Client: The target is bleomycin resistance protein: MEDISFRPAIPILRIFDEHKAREFYVDFLGFRIEWEHRYGDNFPLYMQVARGNCILHLSEHHGDCCPGSAVRIEVSHIRLLHAEMRGKKYKYAKPGLDQDDHEVTVTDPFGNRIIFYEQVSS
The starting antibody Fv is: VH: QVQLRESGPGLVKPSQTLSLTCTVSGDSISSSRYLWNWIRQRPGRGLEWIGYIFGDGMSNYNPSLRSRIAISLETAKNQLSLRLSSVSAADTAIYYCARARLFHGHHPPENAFQFWGQGTLVTVSS VL: DIQMTQSPSSLSASVGDRVTITCRASHNIFSFFNWYQQKPGKAPKLLIYAASRLHSGVPSRFSGSGSRTDFTLTISSLQPEDFAAYYCQQHSSYPLTFGQGTRLEIK

In silico complex, binder last:
């Protein structure tokens, strides 16, 4: 019989401004835009962004999702990611990382929290 | 299985209003899962999108025709309609209605038009 | 508006031939792109959606490729029923637009 196999989830995050979303997800976090869509001129934006195997959807549409969500994203080399983020001129927040921590949290301009973590060897 | 069928006059005089109806069977036109479209095919010009309407009545039109177009739903008859005012010979075409599937929320449709009506020819001639 | 330009405008081929038809978009449309087949007196029929995905019931000799601005429809071994007009279509932005068509004729 067929086995049910789940693939990674694609979180849908609420955004309210295209420019601020691009600044945070593309310029700051290094995601690339894979596609974007509007149902007409001046209609709300819906966008797929990705970095590596991590895919997020960003929606300006009312009702697609609730604002202020949180996602956890496993990464490799979290200290390199942290250094990358600290090296950029992003105005809103700069994350900290204690020497014993394997987790970095950033908050986007819309209240969504992105929690990067690295699997700790046991 | 869903079926779409266009109906309307085959001949319309210049400056008059073209009125077409698309009758839908097998689905509700007020469903939030579908986007209903009008498309035409003018001789030698290929296919041209006219506009769409959501099941809740929100619509959008091709800017080239926007000032002359009205698309509406007739929920009691499970029909959508097209009105095109001030017609000329340039509006002679085969007119199609077509259904696109919407995904949950506002995720973009994966395909546009898997279901089409058979089409109805409208000739604009004096 | 996004312009969709098909090449060639017409094509003559024999049964069994491999044929390709191309479509170029004036702007990046990602993969919001479809191919349709149309026979005389009939409505267009969806062949390929999302640039490369075969619609249900379409023979596997049809395939699509490309992304962004350059797209290709391929018929690997032409059959008698494949002689028709072919149209590309984008749905990345509104108004939706179609290519001018390619007529595939028997040689």
């Amino acid at each position: 019989m067929e086995d049910i196999s789940f693939r990674p989830a694609i979180p849908i995050l609420r955004i309210f401004d295209e420019h601020k979303a691009r600044e945070f997800y593309v310029d700051f976090l290094g995601f690339r835009i894979e596609w974007e869509h509007r149902y007409g001129d001046n209609f709300p934006l819906y966008m797929q962004v990705a970095r590596g195997n991590c895919i997020l959807h960003l929606s300006e549409h009312h009702g697609d999702c609730c604002p202020g969500s949180a996602v956890r994203i496993e990464v490799s080399h979290i200290r390199l990611l942290h250094a990358e983020m600290r090296g950029k001129k992003y105005k809103y927040a700069k994350p900290g990382l204690d020497q014993d921590d394997h987790e970095v949290t950033v908050t986007d301009p819309f209240g969504n929290r992105i929690i990067f973590y690295e699997q700790v060897s046991s | 299985q869903v079926q779409l069928r266009e109906s309307g006059p085959g001949l319309v005089k210049p400056s008059q209003t073209l009125s077409l109806t698309c009758t839908v069977s097998g689905d509700s036109i007020s469903s939030s899962r579908y986007l209903w479209n009008w498309i035409r095919q003018r001789p030698g010009r290929g296919l041209e999108w006219i506009g769409y309407i959501f099941g809740d009545g929100m619509s959008n039109y091709n800017p080239s025709l926007r000032s002359r177009i009205a698309i509406s739903l007739e929920t009691a008859k499970n029909q959508l309609s097209l009105r095109l005012s001030s017609v000329s010979a340039a509006d002679t075409a085969i007119y199609y209605c077509a259904r696109a599937r919407l995904f949950h929320g506002h995720h973009p449709p994966e395909n546009a038009f898997q279901f089409w009506g058979q089409g109805t020819l409208v000739t604009v001639s004096s | 508006d996004i312009q969709m330009t098909q090449s060639p405008s017409s094509l003559s081929a024999s049964v069994g031939d491999r044929v390709t038809i191309t479509c170029r978009a004036s702007h990046n449309i990602f993969s919001f792109f479809n191919w349709y087949q149309q026979k005389p007196g009939k409505a267009p029929k969806l062949l390929i959606y999302a640039a490369s995905r075969l619609h249900s019931g379409v023979p596997s000799r049809f395939s699509g490729s490309g992304s962004r601005t350059d797209f290709t429809l391929t018929i690997s071994s032409l059959q008698p029923e494949d002689f028709a007009a072919y149209y590309c279509q984008q749905h990345s932005s509104y108004p939706l637009t179609f290519g001018q068509g390619t007529r595939l004729e028997i040689k």
Where do they meet?

Consultant: At the target's strand residues E34 to H37 and Y46, and loop residues R38 to G40, F43, H61 and D64. Binder residues carry H: or L: for heavy or light chain, numbered sequentially along each. Every structure and binding effect here is a computational prediction, not a measurement.

Client: The first step is H:F103->G, H:H107->S and L:F33->L. Only H:H107 has steady contacts, with W35, Y46 and the Y39 backbone. Is predicted binding tighter or weaker?

Consultant: About equal, so the start remains our reference, the best so far. Serine loses W35 but keeps the other contacts, suggesting the histidine ring is dispensable.

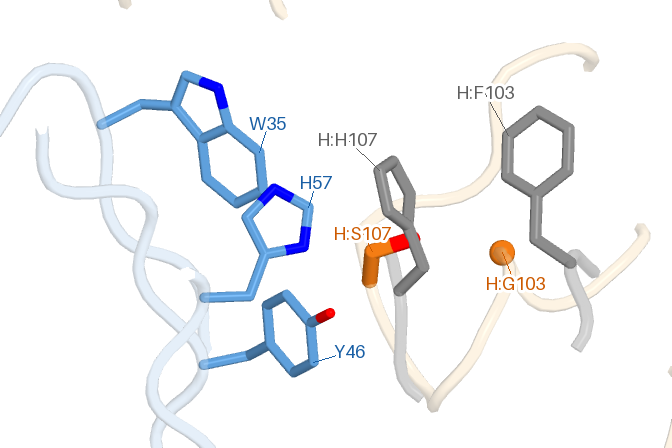
H:H107->S and H:F103->G near W35, Y46 and H57, with old side chains gray, new ones orange and target residues blue. Only one of the repeated predictions is pictured each time, with dashes for its possible hydrogen bonds; a bond that most other predictions lack is treated as absent in the text.

Client: Would H:H107->S with L:F30->Y and L:S93->K be expected to raise or lower binding? L:F30 lies against E34, W35 and E36; L:S93 has no steady partner.

Consultant: Raise it, by prediction; this becomes the reference. Tyrosine keeps the ring contacts and hydrogen-bonds to E36. H:L35 gains Y39 and L:H91 a backbone hydrogen bond to H37, although H:S107 loosens, H:H106 loses D64 and H:P109 loses Y39. No single substitution can take the credit.

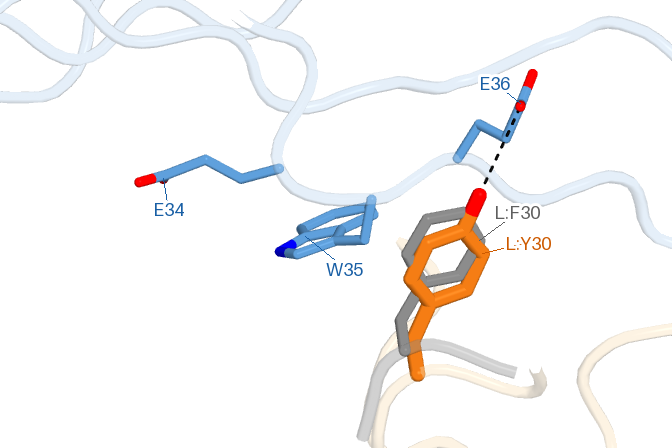
L:F30->Y beside E34, W35 and E36.

Client: Are H:L35->E and H:S59->A worth keeping? The leucine rests on Y39; the serine grazes F43.

Consultant: No, predicted binding declines. Glutamate hardly reaches Y39, and alanine leaves F43. A charge probably suits that aromatic ring less than leucine does.

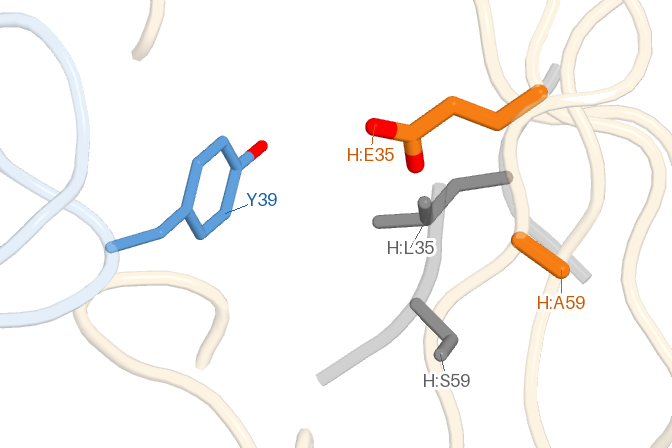
H:L35->E and H:S59->A, with Y39.

Client: Do H:M58->R, L:Y30->N and L:S31->K outperform the reference? H:M58 sits on F43, L:Y30 spans E34 to E36, and L:S31 is unengaged.

Consultant: They are predicted to underperform. Arginine still meets F43. Asparagine touches W35 and hydrogen-bonds to the E34 backbone but loses E36, so it may cover too little strand.

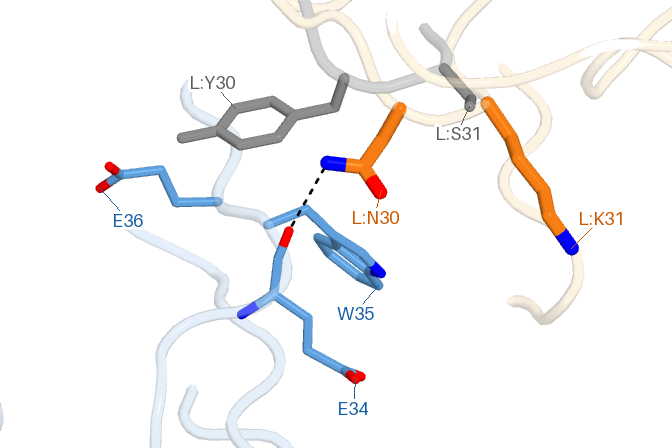
L:Y30->N and L:S31->K near E34, W35 and E36.

Client: Explain what H:L35->W and H:M58->L do. The old residues contact Y39 and F43, respectively.

Consultant: They leave modelled binding about unchanged, so the reference stays. Both contacts survive, and H:H106 gains hydrogen bonds to Y39 and D64. These positions seem to accept other hydrophobic shapes.

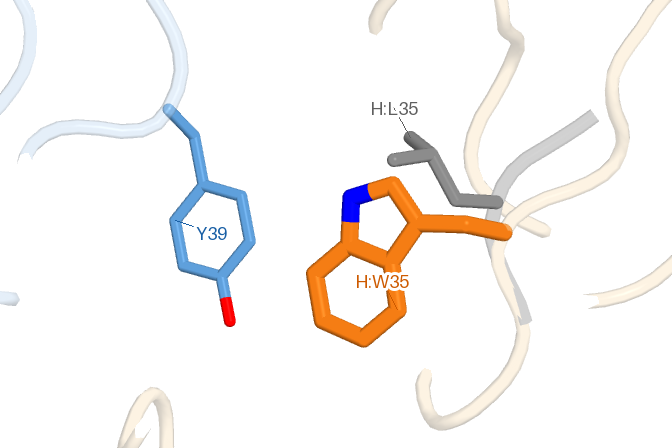
H:L35->W beside Y39.

Client: Rate H:P108->G, L:Y30->D and L:Y94->H. The proline nestles against W35, H37 and Y46, L:Y30 against E34 to E36, and L:Y94 against R38 to G40.

Consultant: Very harmful, most likely. No reliable complex emerges, so explanations are tentative: glycine removes a rigid packing surface, aspartate would face two glutamates, and histidine offers a smaller ring.

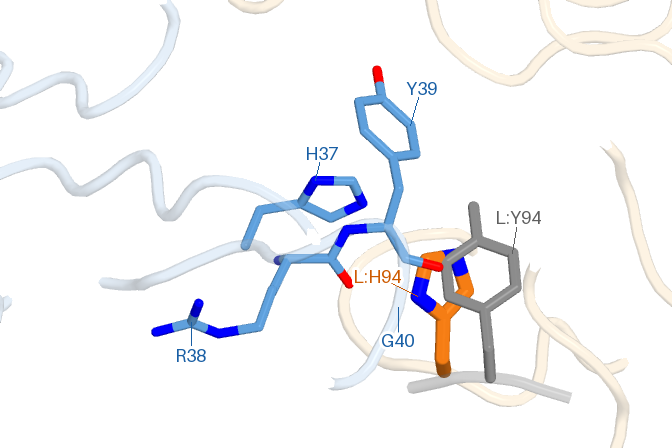
L:Y94->H with H37, R38, Y39 and G40.

Client: With H:F54->Y and H:N60->R, is modelled binding tighter or weaker? H:F54 leans on Y39; H:N60 touches F43 and hydrogen-bonds to the Y39 backbone.

Consultant: Far weaker, by prediction, with no dependable pose. Arginine may be too long for asparagine's backbone bond, though the added hydroxyl could also interfere.

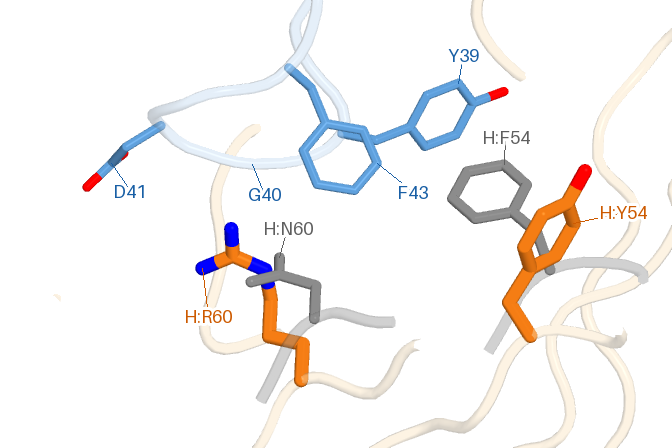
H:N60->R and H:F54->Y near Y39, G40, D41 and F43.

Client: Would H:M58->N, H:G105->D and L:Y30->Q be expected to raise or lower binding? The old residues cover F43, brush D64 and span E34 to E36, respectively.

Consultant: They are predicted to lower it sharply; the binder cannot be placed with confidence. Amides replace two packing side chains, and aspartate might repel D64.

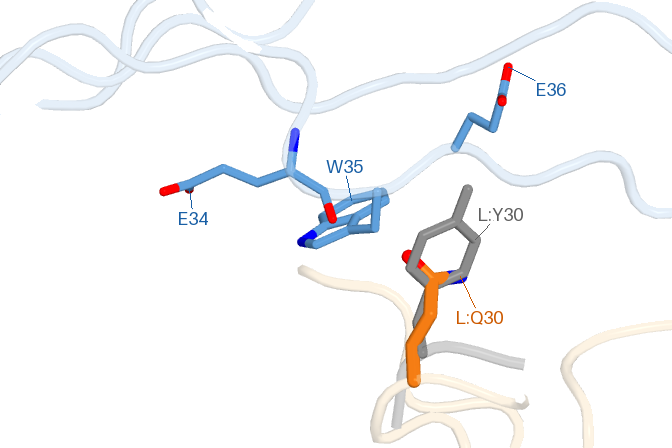
L:Y30->Q with E34, W35 and E36.

Client: Are L:Y30->N and L:S92->H worth adopting? L:Y30 holds the same strand; L:S92 skims H37 and R38.

Consultant: No, computed binding declines. Asparagine retains only W35, and histidine just brushes E36 and H37. New heavy-chain contacts with Y39, Q48 and W35 apparently cannot offset the lost ring.

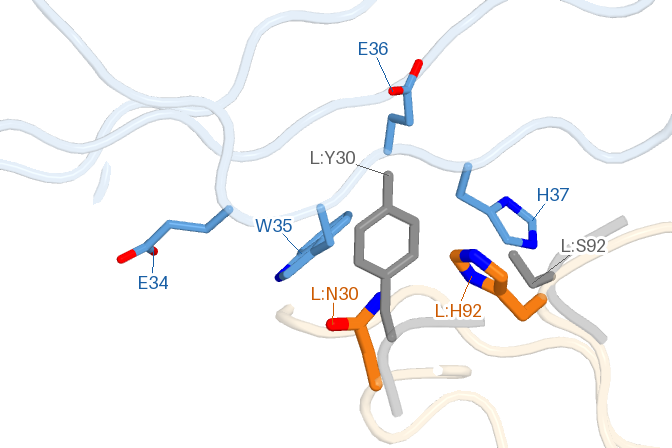
L:Y30->N and L:S92->H along E34 to H37.

Client: At those same positions, do L:Y30->F and L:S92->R outperform the reference?

Consultant: Predicted performance is on par, so neither is kept. Phenylalanine preserves the packing, and arginine forms a salt bridge with E36. The ring seems more important than its hydroxyl, although that bridge may compensate for the lost hydrogen bond.

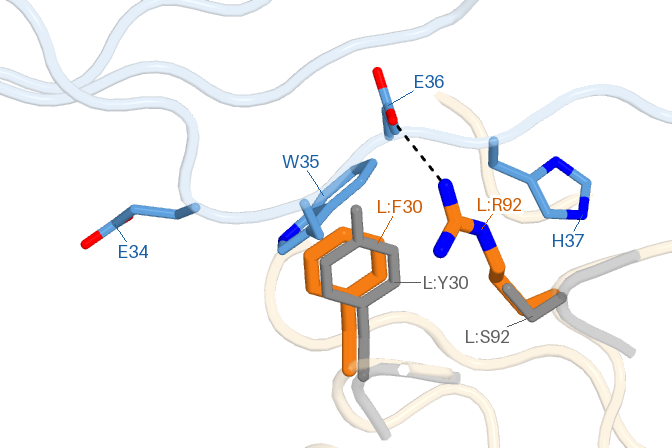
L:Y30->F and L:S92->R along E34 to H37.

Client: Explain what H:F54->L and H:L102->F do. Both old residues press on Y39.

Consultant: They leave predicted binding much the same, and the reference stands. H:F102 keeps Y39, H:L54 only grazes F43, and H:P109 picks up W35. Gains and losses may cancel.

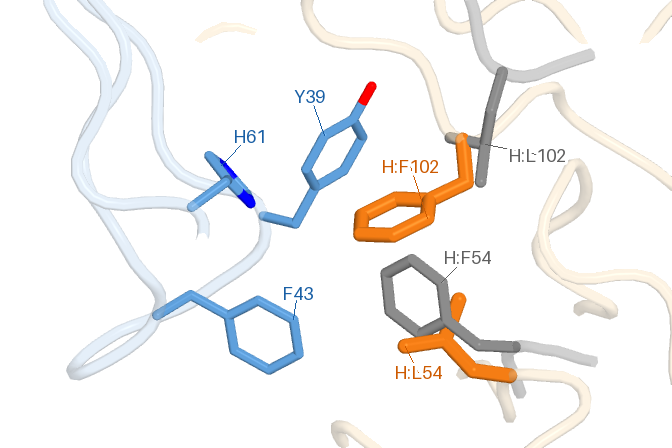
H:L102->F and H:F54->L near Y39, F43 and H61.

Client: Rate H:L102->F with H:P109->L. H:L102 contacts Y39; the proline has no steady contact.

Consultant: Beneficial, most likely, making this the reference. H:F102 stays on Y39, H:L109 settles against W35, and H:N111 gains a hydrogen bond to Y39. Leucine plausibly adds nonpolar cover to the tryptophan, but neither substitution appears alone.

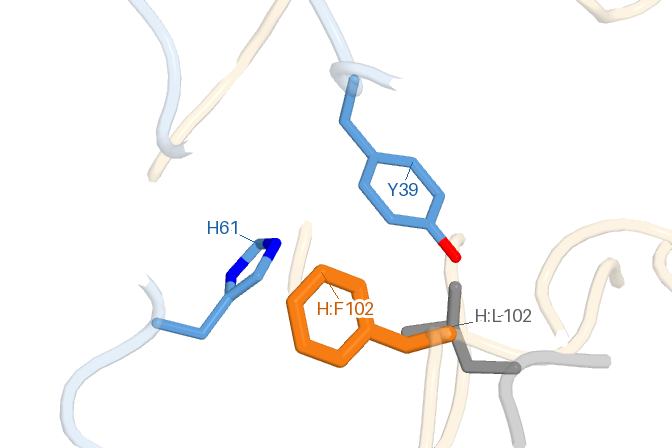
H:L102->F with Y39 and H61.

Client: With H:P108->Q and L:F32->E, is computed binding tighter or weaker? Both old residues contact W35 and H37, and the proline also Y46.

Consultant: The prediction is far weaker, without a trustworthy pose. Polar replacements probably fit this aromatic patch poorly, and glutamate adds charge near an acidic strand.

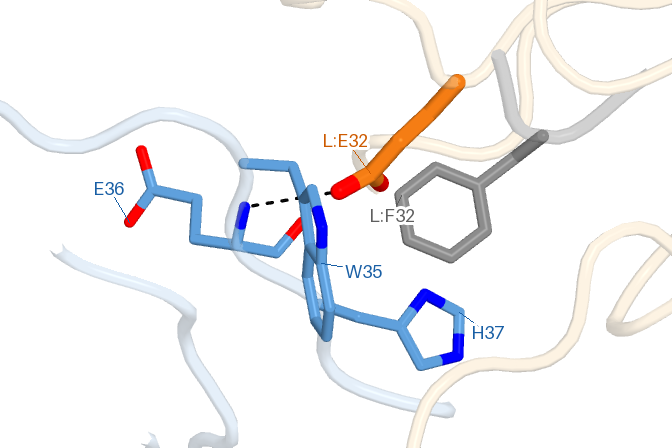
L:F32->E beside W35, E36 and H37.

Client: Would H:A100->D and H:F103->G be expected to raise or lower binding? The alanine has no steady contact; the phenylalanine grazes D64.

Consultant: They are predicted to raise it, and both join the reference. Neither new residue engages the target appreciably, but the H:H104 backbone hydrogen-bonds to D64 and H:P108 adds Y39. Their loop, CDR-H3, may settle differently; the substituted residues' own contacts don't explain the gain.

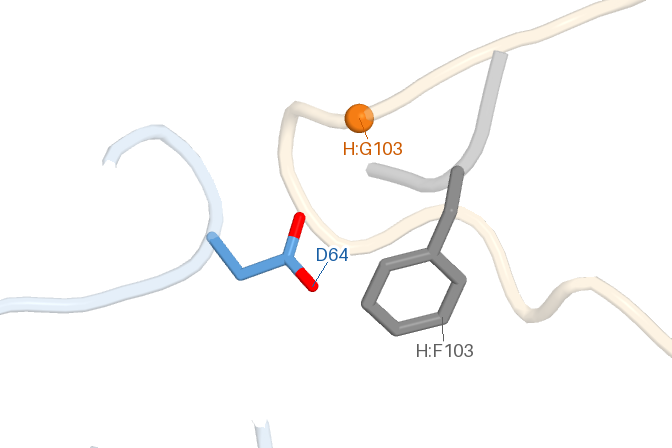
H:F103->G near D64, with the old binder laid onto the new pose.

Client: Are H:Y52->L and H:N111->A worth keeping? Both old residues hydrogen-bond to Y39, the tyrosine to its backbone.

Consultant: No, predicted binding declines. Neither replacement side chain can hydrogen-bond, which probably matters. H:F102 also loses Y39 and H61, and H:H104 loses D64, while H:F54 and H:N60 gain packing.

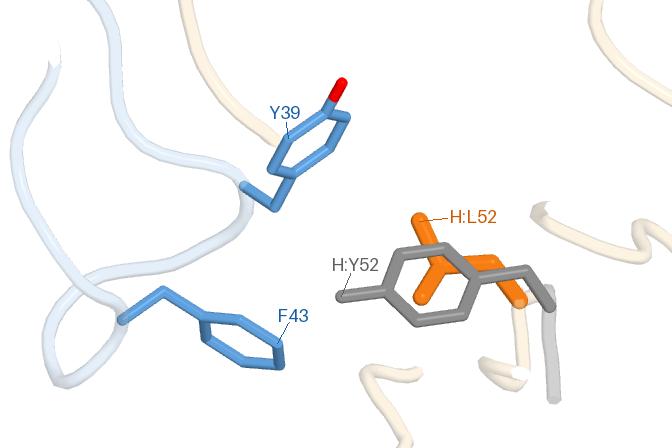
H:Y52->L near Y39 and F43.

Client: Which design comes out best?

Consultant: The one carrying H:A100->D, H:L102->F, H:F103->G, H:H107->S, H:P109->L, L:F30->Y and L:S93->K. It has a confidently modelled interface and is predicted to bind far better than the start: VH: QVQLRESGPGLVKPSQTLSLTCTVSGDSISSSRYLWNWIRQRPGRGLEWIGYIFGDGMSNYNPSLRSRIAISLETAKNQLSLRLSSVSAADTAIYYCARDRFGHGHSPLENAFQFWGQGTLVTVSS VL: DIQMTQSPSSLSASVGDRVTITCRASHNIYSFFNWYQQKPGKAPKLLIYAASRLHSGVPSRFSGSGSRTDFTLTISSLQPEDFAAYYCQQHSKYPLTFGQGTRLEIK

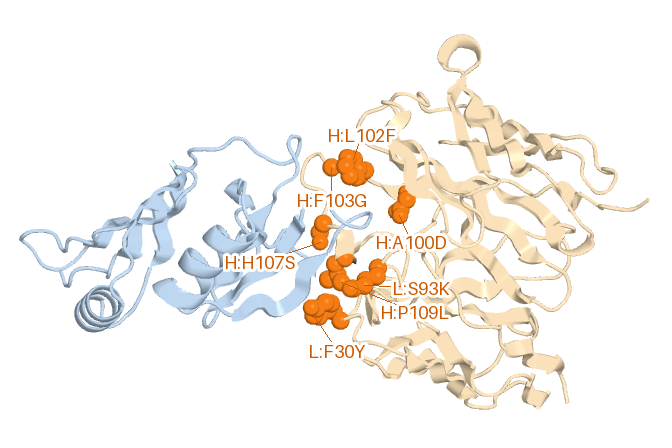
The final complex, target pale blue and binder pale orange, with side chains that differ from the start as orange spheres.

Client: So what does this target want?

Consultant: The predictions favor surrounding Y39 with hydrophobic side chains at H:35, H:102 and L:94, plus hydrogen bonds from H:Y52, H:N60 and H:N111. Around W35, they favor H:P108, H:L109, L:F32 and an aromatic ring at L:30. F43 suits methionine or leucine at H:58, while D64 is held by the backbone of H:H104 and H:G105.

They disfavor acidic or amide side chains at these packing positions, replacing H:P108, and disturbing the hydrogen bonds to Y39. Because substitutions come in groups, each preference remains an inference.